The target was a multiubiquitin domain-containing protein from Burkholderiales, possibly a single domain of it.

Target sequence: MSTQQPSQGAAEHRPPPHPHPVQYEIFVNGKPRKYHHEQISYEDVVRLAFPEGPFDILYTVAFANLHGHDGTLAPGQSTAVHNGMEFRVRKTNRS

Starting nanobody (VHH), numbered sequentially along the chain: QVQLVETGGGLVQAGGSLRLSCAASGRTFRFLIMAWFRQAPGTEREFVALIYSGGSTDYADSVKGRFVISRDNDKNMAYLQMNSLKSEDTAIYYCGASKYVGDVYLSAPENYHYWGQGTQVTVSS

Here is the predicted structure of the unmutated complex.
């Protein structure tokens, strides 16, 4: 409808023209991080926490959300990203 | 140290399909972001598609709906299925891998650490 030409001004009711410009603030081991994707995997969080690795050991990855839903990520698992998510990443003695 | 090798390029008619493969060395593949870029003569390397370690994907607008990126972490492989090919898709296609994660803009080629040698895709009209 051409009367929706102010659809640029209709952003109040329509989604962005394609996937959201994804800008989250999350915390990894207490450090704030900007994040630009709506999903995050075990591997992503490990890389954020320990960019130099090692990558041949198992890490524990736990997360907490604003509304109290805690969880964990095992290798290959992902979770949705929300603002204020807190991740705790610790090395294990297992590899 | 990761080595990347692309295969699957060739000559194809417009409207046709082609599947590219990227084989990666090493045991850290599942921690890498994998991507395809392409470069036509006289142009800069252009983002095509990327896939996060967890399987989420992103695409350049010009290929969205026609190309599908995928990965197989058990085989250390990334793939690009290219459908409905057009003459403007003609380019050398490069597989790239990044040690960064989603905290940088991964459509920028300067954020990739490893590159393959490239494979030529030619789309005839």
């Amino acid at each position: 409808m051409s009367t929706q030409q102010p659809s640029q001004g209709a952003a109040e009711h329509r989604p962005p023209p394609h996937p959201h410009p994804v800008q989250y603030e999350i915390f990894v081991n207490g450090k704030p991080r900007k994040y630009h994707h709506e999903q995050i995997s075990y591997e992503d969080v490990v890389r954020l926490a320990f960019p130099e690795g090692p990558f041949d050991i198992l890490y524990t990855v736990a997360f907490a959300n604003l509304h109290g839903h805690d969880g964990t990520l095992a290798p290959g698992q992902s979770t949705a990203v929300h603002n204020g998510m807190e991740f705790r990443v610790r090395k294990t003695n297992r590899s | 140290q990761v080595q990347l090798v692309e295969t699957g390029g060739g000559l194809v008619q417009a409207g046709g399909s082609l599947r590219l493969s990227c084989a990666a060395s090493g045991r850290t593949f599942r921690f890498l972001i994998m991507a395809w870029f392409r470069q036509a003569p006289g142009t800069e390397r252009e983002f095509v598609a990327l896939i996060y370690s967890g399987g989420s994907t992103d695409y350049a607008d010009s290929v969205k709906g026609r190309f599908v990126i995928s990965r197989d972490n058990d085989k250390n492989m990334a793939y690009l299925q290219m459908n409905s090919l057009k003459s403007e898709d003609t380019a050398i296609y490069y597989c790239g891998a990044s040690k960064y994660v989603g905290d940088v803009y991964l459509s920028a080629p300067e954020n990739y650490h490893y590159w393959g040698q490239g494979t030529q895709v030619t789309v005839s009209s």

Every structure and effect on binding described here came from computation, not experiment.

The first mutant carried F31L in the binder's CDR1, where Phe31 lay against Glu43 and Val46 of the target's helix and the target loop residue Phe55. Adding this edit was predicted to weaken binding. The mutant could not be placed reliably on the target. Leucine is hydrophobic but probably could not replace the broad, flat face of a ring.

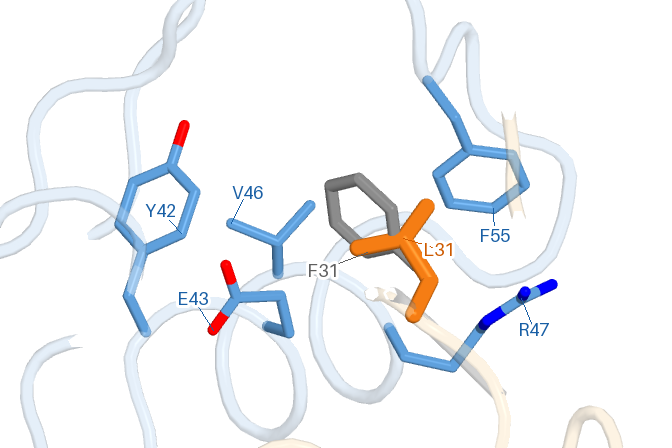
F31L laid onto the parent's pose near target Glu43, Val46 and Phe55, with the old side chain gray, the new one orange and target residues blue. Throughout, dashed lines are the polar contacts of just the one model drawn; the description keeps to bonds found in a majority of the models.

F31M was then paired with Y52V, replacing the same CDR1 ring and a CDR2 tyrosine that rested on the target's His37. Against the parent, the pair was predicted to make a poorer binder. No dependable binding mode emerged. Both edits removed aromatic surface, and either could have been responsible.

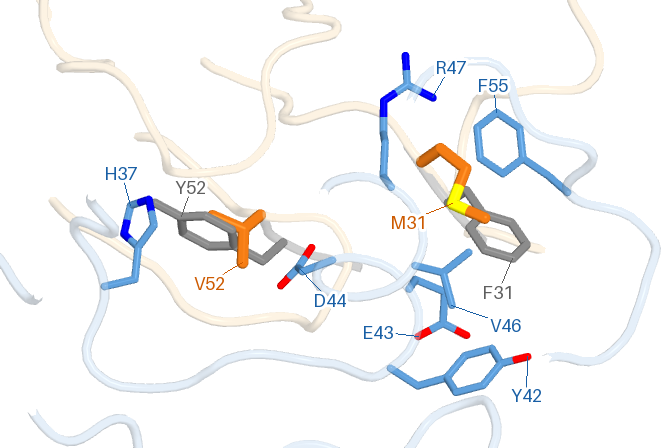
F31M and Y52V near target His37, Glu43, Val46 and Phe55.

S53M changed a CDR2 serine that hydrogen-bonded to the target's Ser41 and Asp44 and touched Glu43. This mutant was a predicted regression from the parent. Its placement was uncertain. Methionine gave up the serine's hydroxyl and, in these surroundings, apparently offered too little in return.

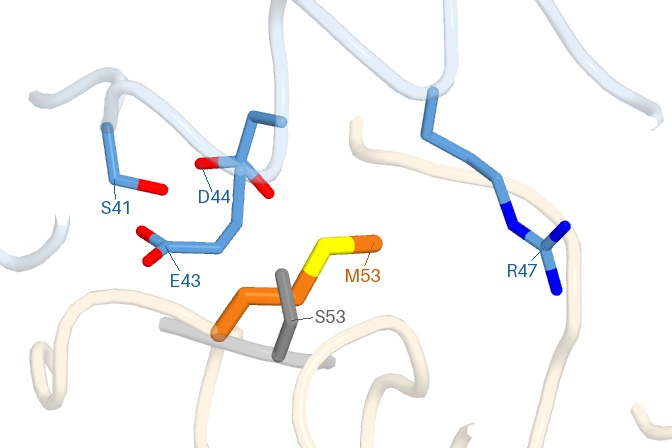
S53M beside target Ser41, Glu43, Asp44 and Arg47.

The next mutant combined L32R, at a CDR1 leucine that grazed the target's Arg47, with S53N at the same hydrogen-bonding serine. Together they were expected to weaken binding. The modelled complex was unreliable. Arg32 may have been repelled by Arg47, or asparagine may have missed the serine's bonding geometry.

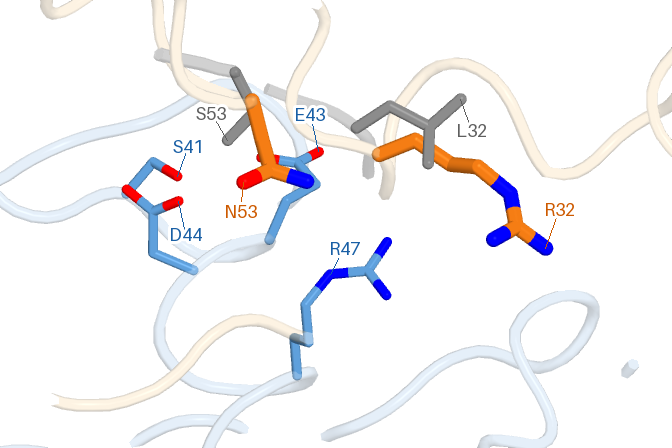
L32R and S53N near target Ser41, Glu43, Asp44 and Arg47.

P109R replaced a CDR3 proline that had no lasting contact with the target. Predicted binding was about the same as the parent's. The arginine found no steady partner either, which probably explained its lack of effect. The starting design remained the parent.

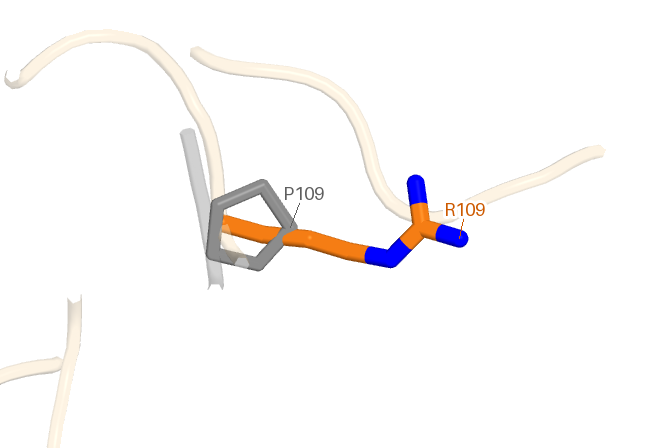
P109R, with no target residue close enough to be drawn.

I33T, at a CDR1 isoleucine that brushed the target's Asp44, was combined with S53M, at the serine bonded to target Ser41 and Asp44. The result was a large predicted improvement, and this mutant became the parent. Met53 lay along the target's Glu43, Asp44 and Arg47, while Thr33 made no steady contact. The binder's Lys99 lost a backbone hydrogen bond involving target Arg47.

Since S53M alone had fared worse, its effect evidently depended on position 33. The smaller threonine may have let methionine settle against the helix, where even charged side chains offer nonpolar stems to pack against.

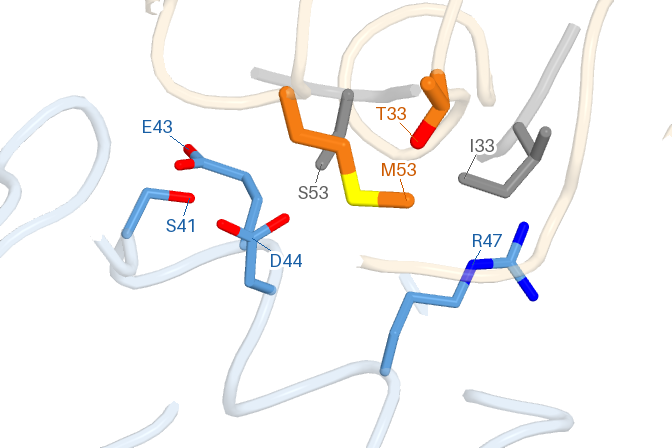
I33T and S53M near target Ser41, Glu43, Asp44 and Arg47.

A108E placed an acid in CDR3, at an alanine with no persistent target contact. Adding it was predicted to tighten binding, and it was carried forward with I33T and S53M. Glu108 made no persistent contact either, so the contacts did not explain the gain. Longer-range attraction to the target's Arg14 was one possibility.

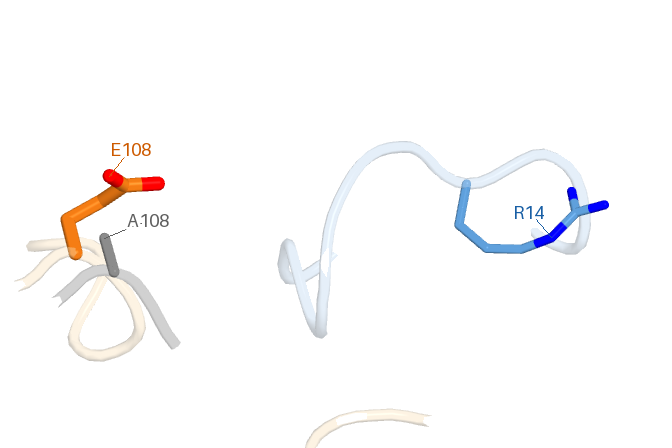
A108E with target Arg14.

M53S and E108A together restored two starting residues, replacing the methionine that lay on target Glu43 and Arg47 and the glutamate that had no steady partner. Against the parent, they were predicted to leave a poorer binder. Ser53 recovered its hydrogen bonds to target Ser41 and Asp44, and Ala108 grazed target Arg14. The binder's Thr28 and Ser56 also gained packing on target Phe55 and His37, respectively. Thr33 was therefore not enough by itself to match the parent, although the cost could not be divided between the two reversions.

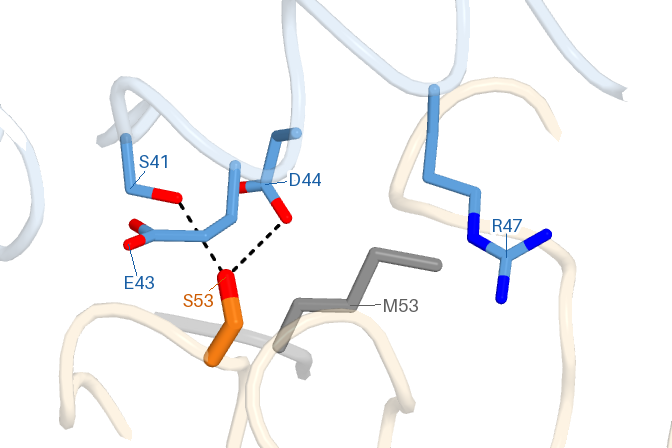
M53S beside target Ser41, Glu43, Asp44 and Arg47.

S56N and G102F were tested together. Ser56 in CDR2 hydrogen-bonded to the target's His37, and Gly102 in CDR3 made backbone hydrogen bonds with target Tyr35 and His36. The mutant was a large predicted regression. It had no trustworthy position on the target. Such close backbone pairing probably left little room for a phenyl ring, though Asn56 may also have hurt.

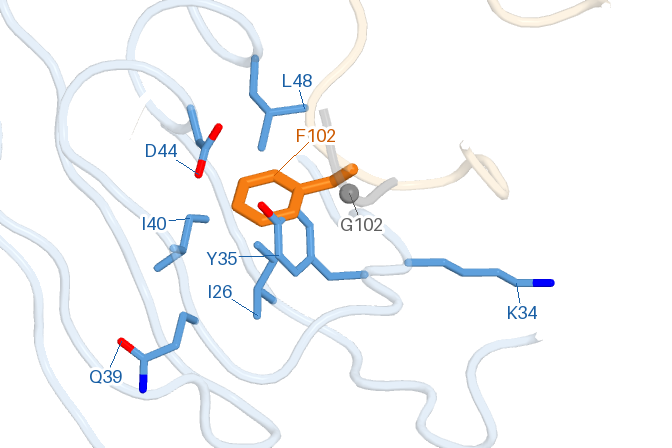
G102F laid onto the parent's pose near target Lys34, Tyr35, Gln39, Asp44 and Leu48.

Y105F removed the hydroxyl from a CDR3 tyrosine that leaned on the target's His20 and His36. The edit was expected to weaken binding. Phe105 kept the contact with His36 but touched target Pro21 instead of His20. The hydroxyl may have helped position the ring among the histidines, although no hydrogen bond to them had been evident.

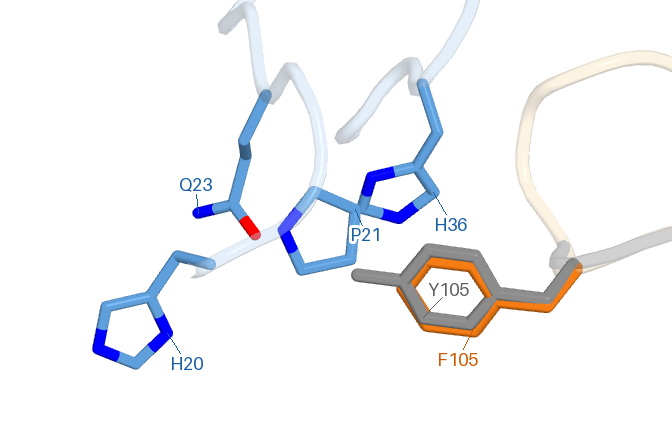
Y105F among target His20, Pro21, Gln23 and His36.

F31Y added a hydroxyl to the CDR1 ring, which in this parent contacted target Glu43, Val46, Arg47 and Phe55, with a backbone hydrogen bond to Arg47. It was predicted to leave binding essentially unchanged, and the parent was retained. Tyr31 preserved all these interactions, and the binder's Thr28 gained packing on target Phe55. The ring seemed to be what mattered, with the hydroxyl merely tolerated.

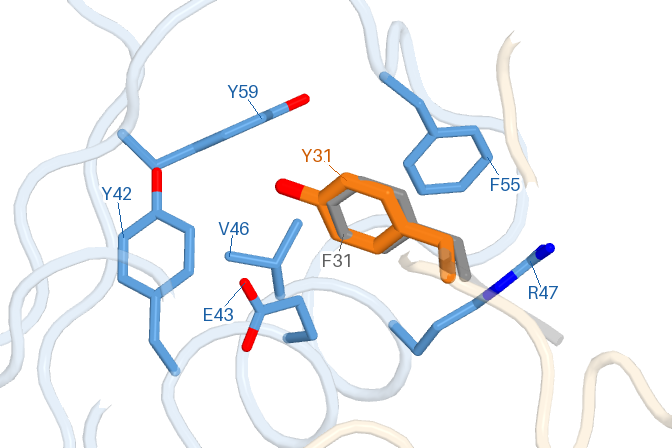
F31Y beside target Glu43, Val46, Arg47 and Phe55.

F31V and G102Y replaced that ring on the target's helix and the glycine bonded to target Tyr35 and His36. This pair was a large predicted step down from the parent. No convincing complex was modelled. Valine probably covered too little of the helix, while tyrosine may have crowded the backbone pairing, but the effects could not be separated.

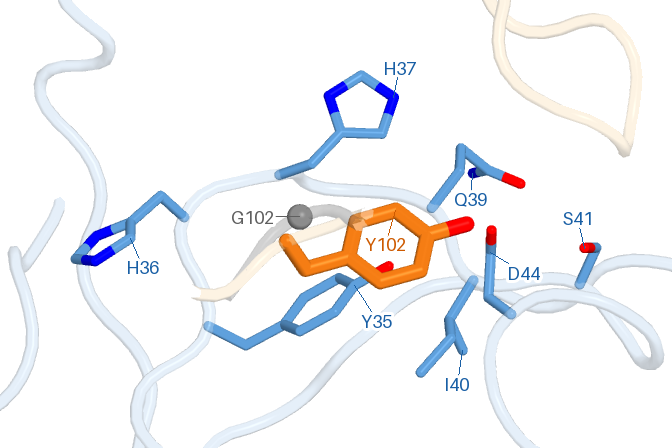
G102Y laid onto the parent's pose near target Tyr35, His36, His37, Gln39 and Asp44.

Y52R was combined with Y105F. The binder's Tyr52 both touched and hydrogen-bonded to target His37, while Tyr105 rested on target His20 and His36. The edits were predicted to make binding much weaker. The mutant's position was unresolved. Y105F alone had cost less on the same parent, suggesting that Arg52 added to the damage, perhaps because a flexible, charged chain was a poor substitute for a ring against histidine.

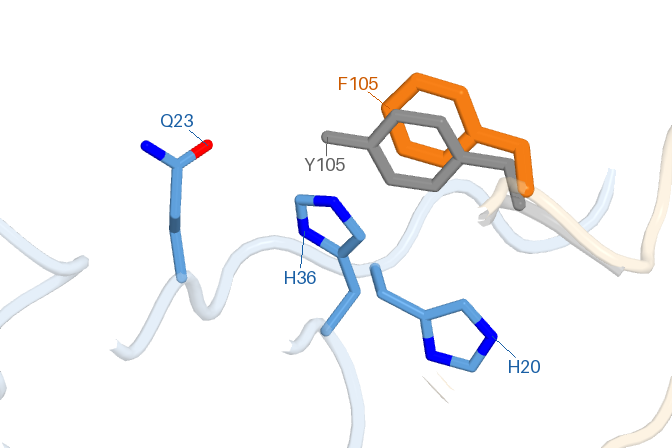
Y105F laid onto the parent's pose near target His20, Gln23 and His36.

G54R and S107A altered two peripheral residues: Gly54 in CDR2 skimmed the target's Ser41 and Ser78, and Ser107 in CDR3 skimmed its Pro17 and His18. Against the parent, the pair was predicted to give a far poorer binder. The model offered no reliable placement, and such faint contacts did not explain the size of the loss. Arginine may have been too bulky, or the CDR2 turn may have needed glycine's flexibility.

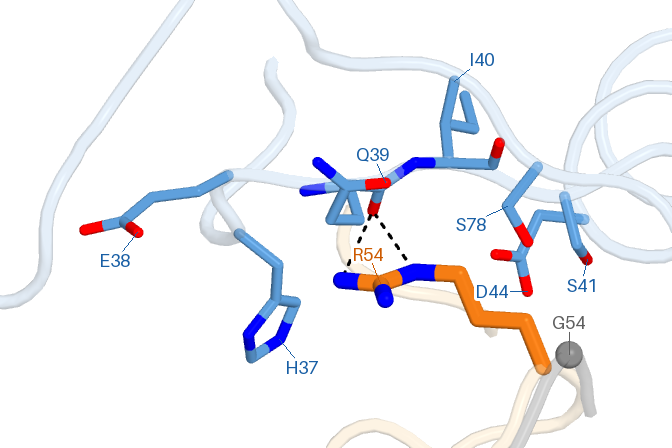
G54R near target His37, Gln39, Ser41, Asp44 and Ser78.

Y52I and S56L changed the CDR2 residues that hydrogen-bonded to the target's His37, with Tyr52 also lying against it. The mutant was a large predicted regression. How it would sit on the target was unclear. Neither new side chain could form a hydrogen bond, so His37 probably lost its polar partners as well as the neighboring ring.

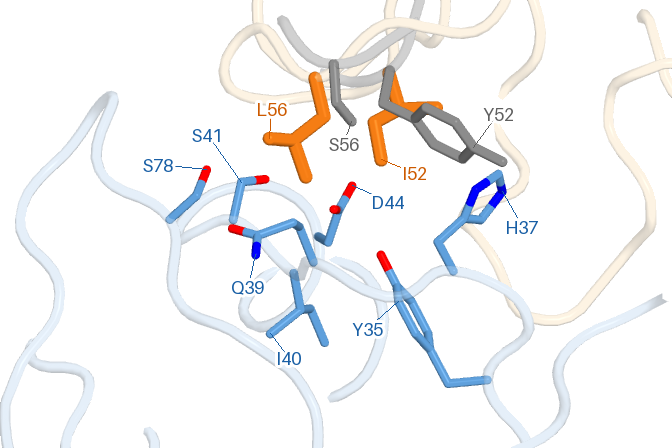
Y52I and S56L near target Tyr35, His37, Gln39 and Ser41.

F31G removed the side chain that spanned target Glu43, Val46, Arg47 and Phe55. This edit was expected to weaken binding greatly. Gly31 kept only the backbone hydrogen bond to Arg47, and the binder shifted. Its Arg30 lost a salt bridge to target Glu43, Lys99 traded packing on Arg47 for a backbone hydrogen bond, and Gly102 lost its bond to target Tyr35. New contacts from binder Tyr52 to target Asp44 and binder Asp58 to target His37 did not compensate. The ring apparently helped hold the whole interface in register.

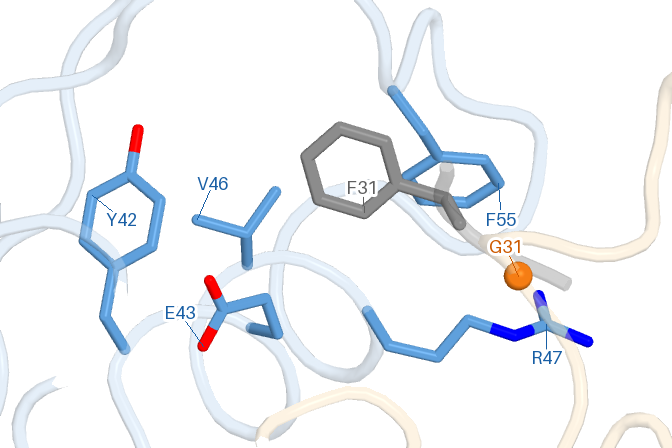
F31G beside target Glu43, Val46, Arg47 and Phe55.

D103K and Y105A both fell in CDR3. Asp103 formed a salt bridge with the target's Arg33 and touched its Leu48, while Tyr105 lay on target His20 and His36. The pair was predicted to leave a much poorer binder than the parent. No credible docked arrangement was found. Lysine probably turned attraction to Arg33 into repulsion, and alanine removed the ring, though neither edit was tested alone.

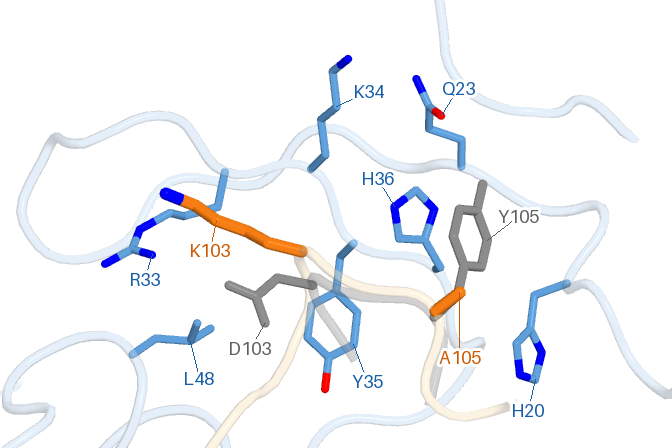
D103K and Y105A laid onto the parent's pose near target His20, Arg33, His36 and Leu48.

T28A was paired with S107D. Thr28 in CDR1 only brushed the target's Phe55, and Ser107 in CDR3 only brushed its Pro17 and His18. The mutant was a predicted improvement on the parent, and both edits were kept. Ala28 settled against Phe55, while Asp107 made no steady contact. A small nonpolar group may have suited the target's ring, or added negative charge may have helped near its histidine-rich N-terminal segment. Neither edit could be credited separately.

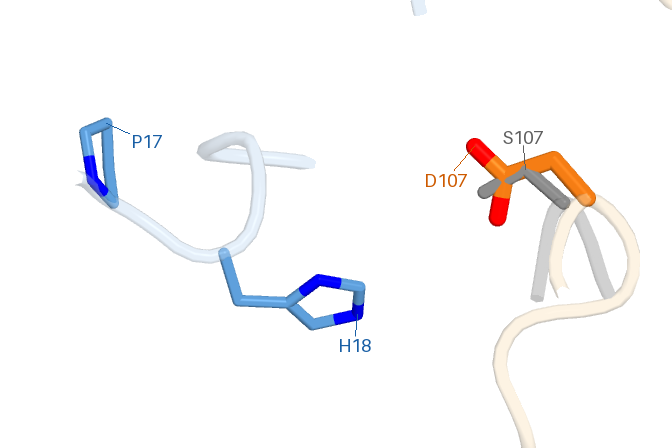
S107D near target Pro17 and His18.

That mutant was the best design overall, carrying T28A, I33T, S53M, S107D and A108E. Its interface was modelled with confidence, and it was predicted to bind far better than the starting nanobody.

Final sequence: QVQLVETGGGLVQAGGSLRLSCAASGRAFRFLTMAWFRQAPGTEREFVALIYMGGSTDYADSVKGRFVISRDNDKNMAYLQMNSLKSEDTAIYYCGASKYVGDVYLDEPENYHYWGQGTQVTVSS

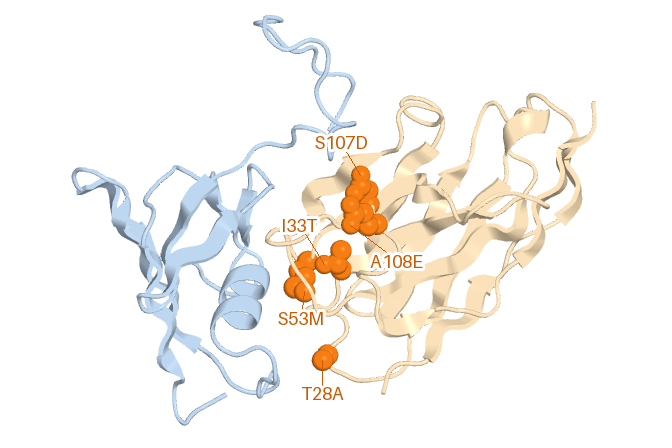
The whole final complex, with the target pale blue, the binder pale orange and side chains that differ from the start as orange spheres.

On the target's helix, the predictions favored an aromatic residue at binder position 31, either phenylalanine or tyrosine, covering Glu43, Val46, Arg47 and the nearby Phe55. They favored Met53 against target Glu43 and Arg47, but only in the company of Thr33. The binder's Arg30 paired with target Glu43, Lys99 lay on Arg47, and Val101 contacted Asp44, Arg47 and Leu48, although these binder positions were never varied.

Along the target's strand and adjoining loop, the predictions favored keeping the binder's Gly102 for backbone bonding to Tyr35 and His36, Asp103 opposite Arg33, Tyr105 against His36, and Tyr52 and Ser56 at His37. Apart from Tyr105, that evidence came from paired edits. At the binder's margins, they favored Glu108 and the combination of Ala28 with Asp107, even though neither acid had a steady partner.

The changes to avoid, by the same predictions, were losing the ring at binder position 31 or the hydroxyl at 105. Mutants that added bulk at 54 or 102, reversed the charge at 103, or replaced Tyr52 or Ser56 also fared badly, always alongside a second edit that may have shared the blame.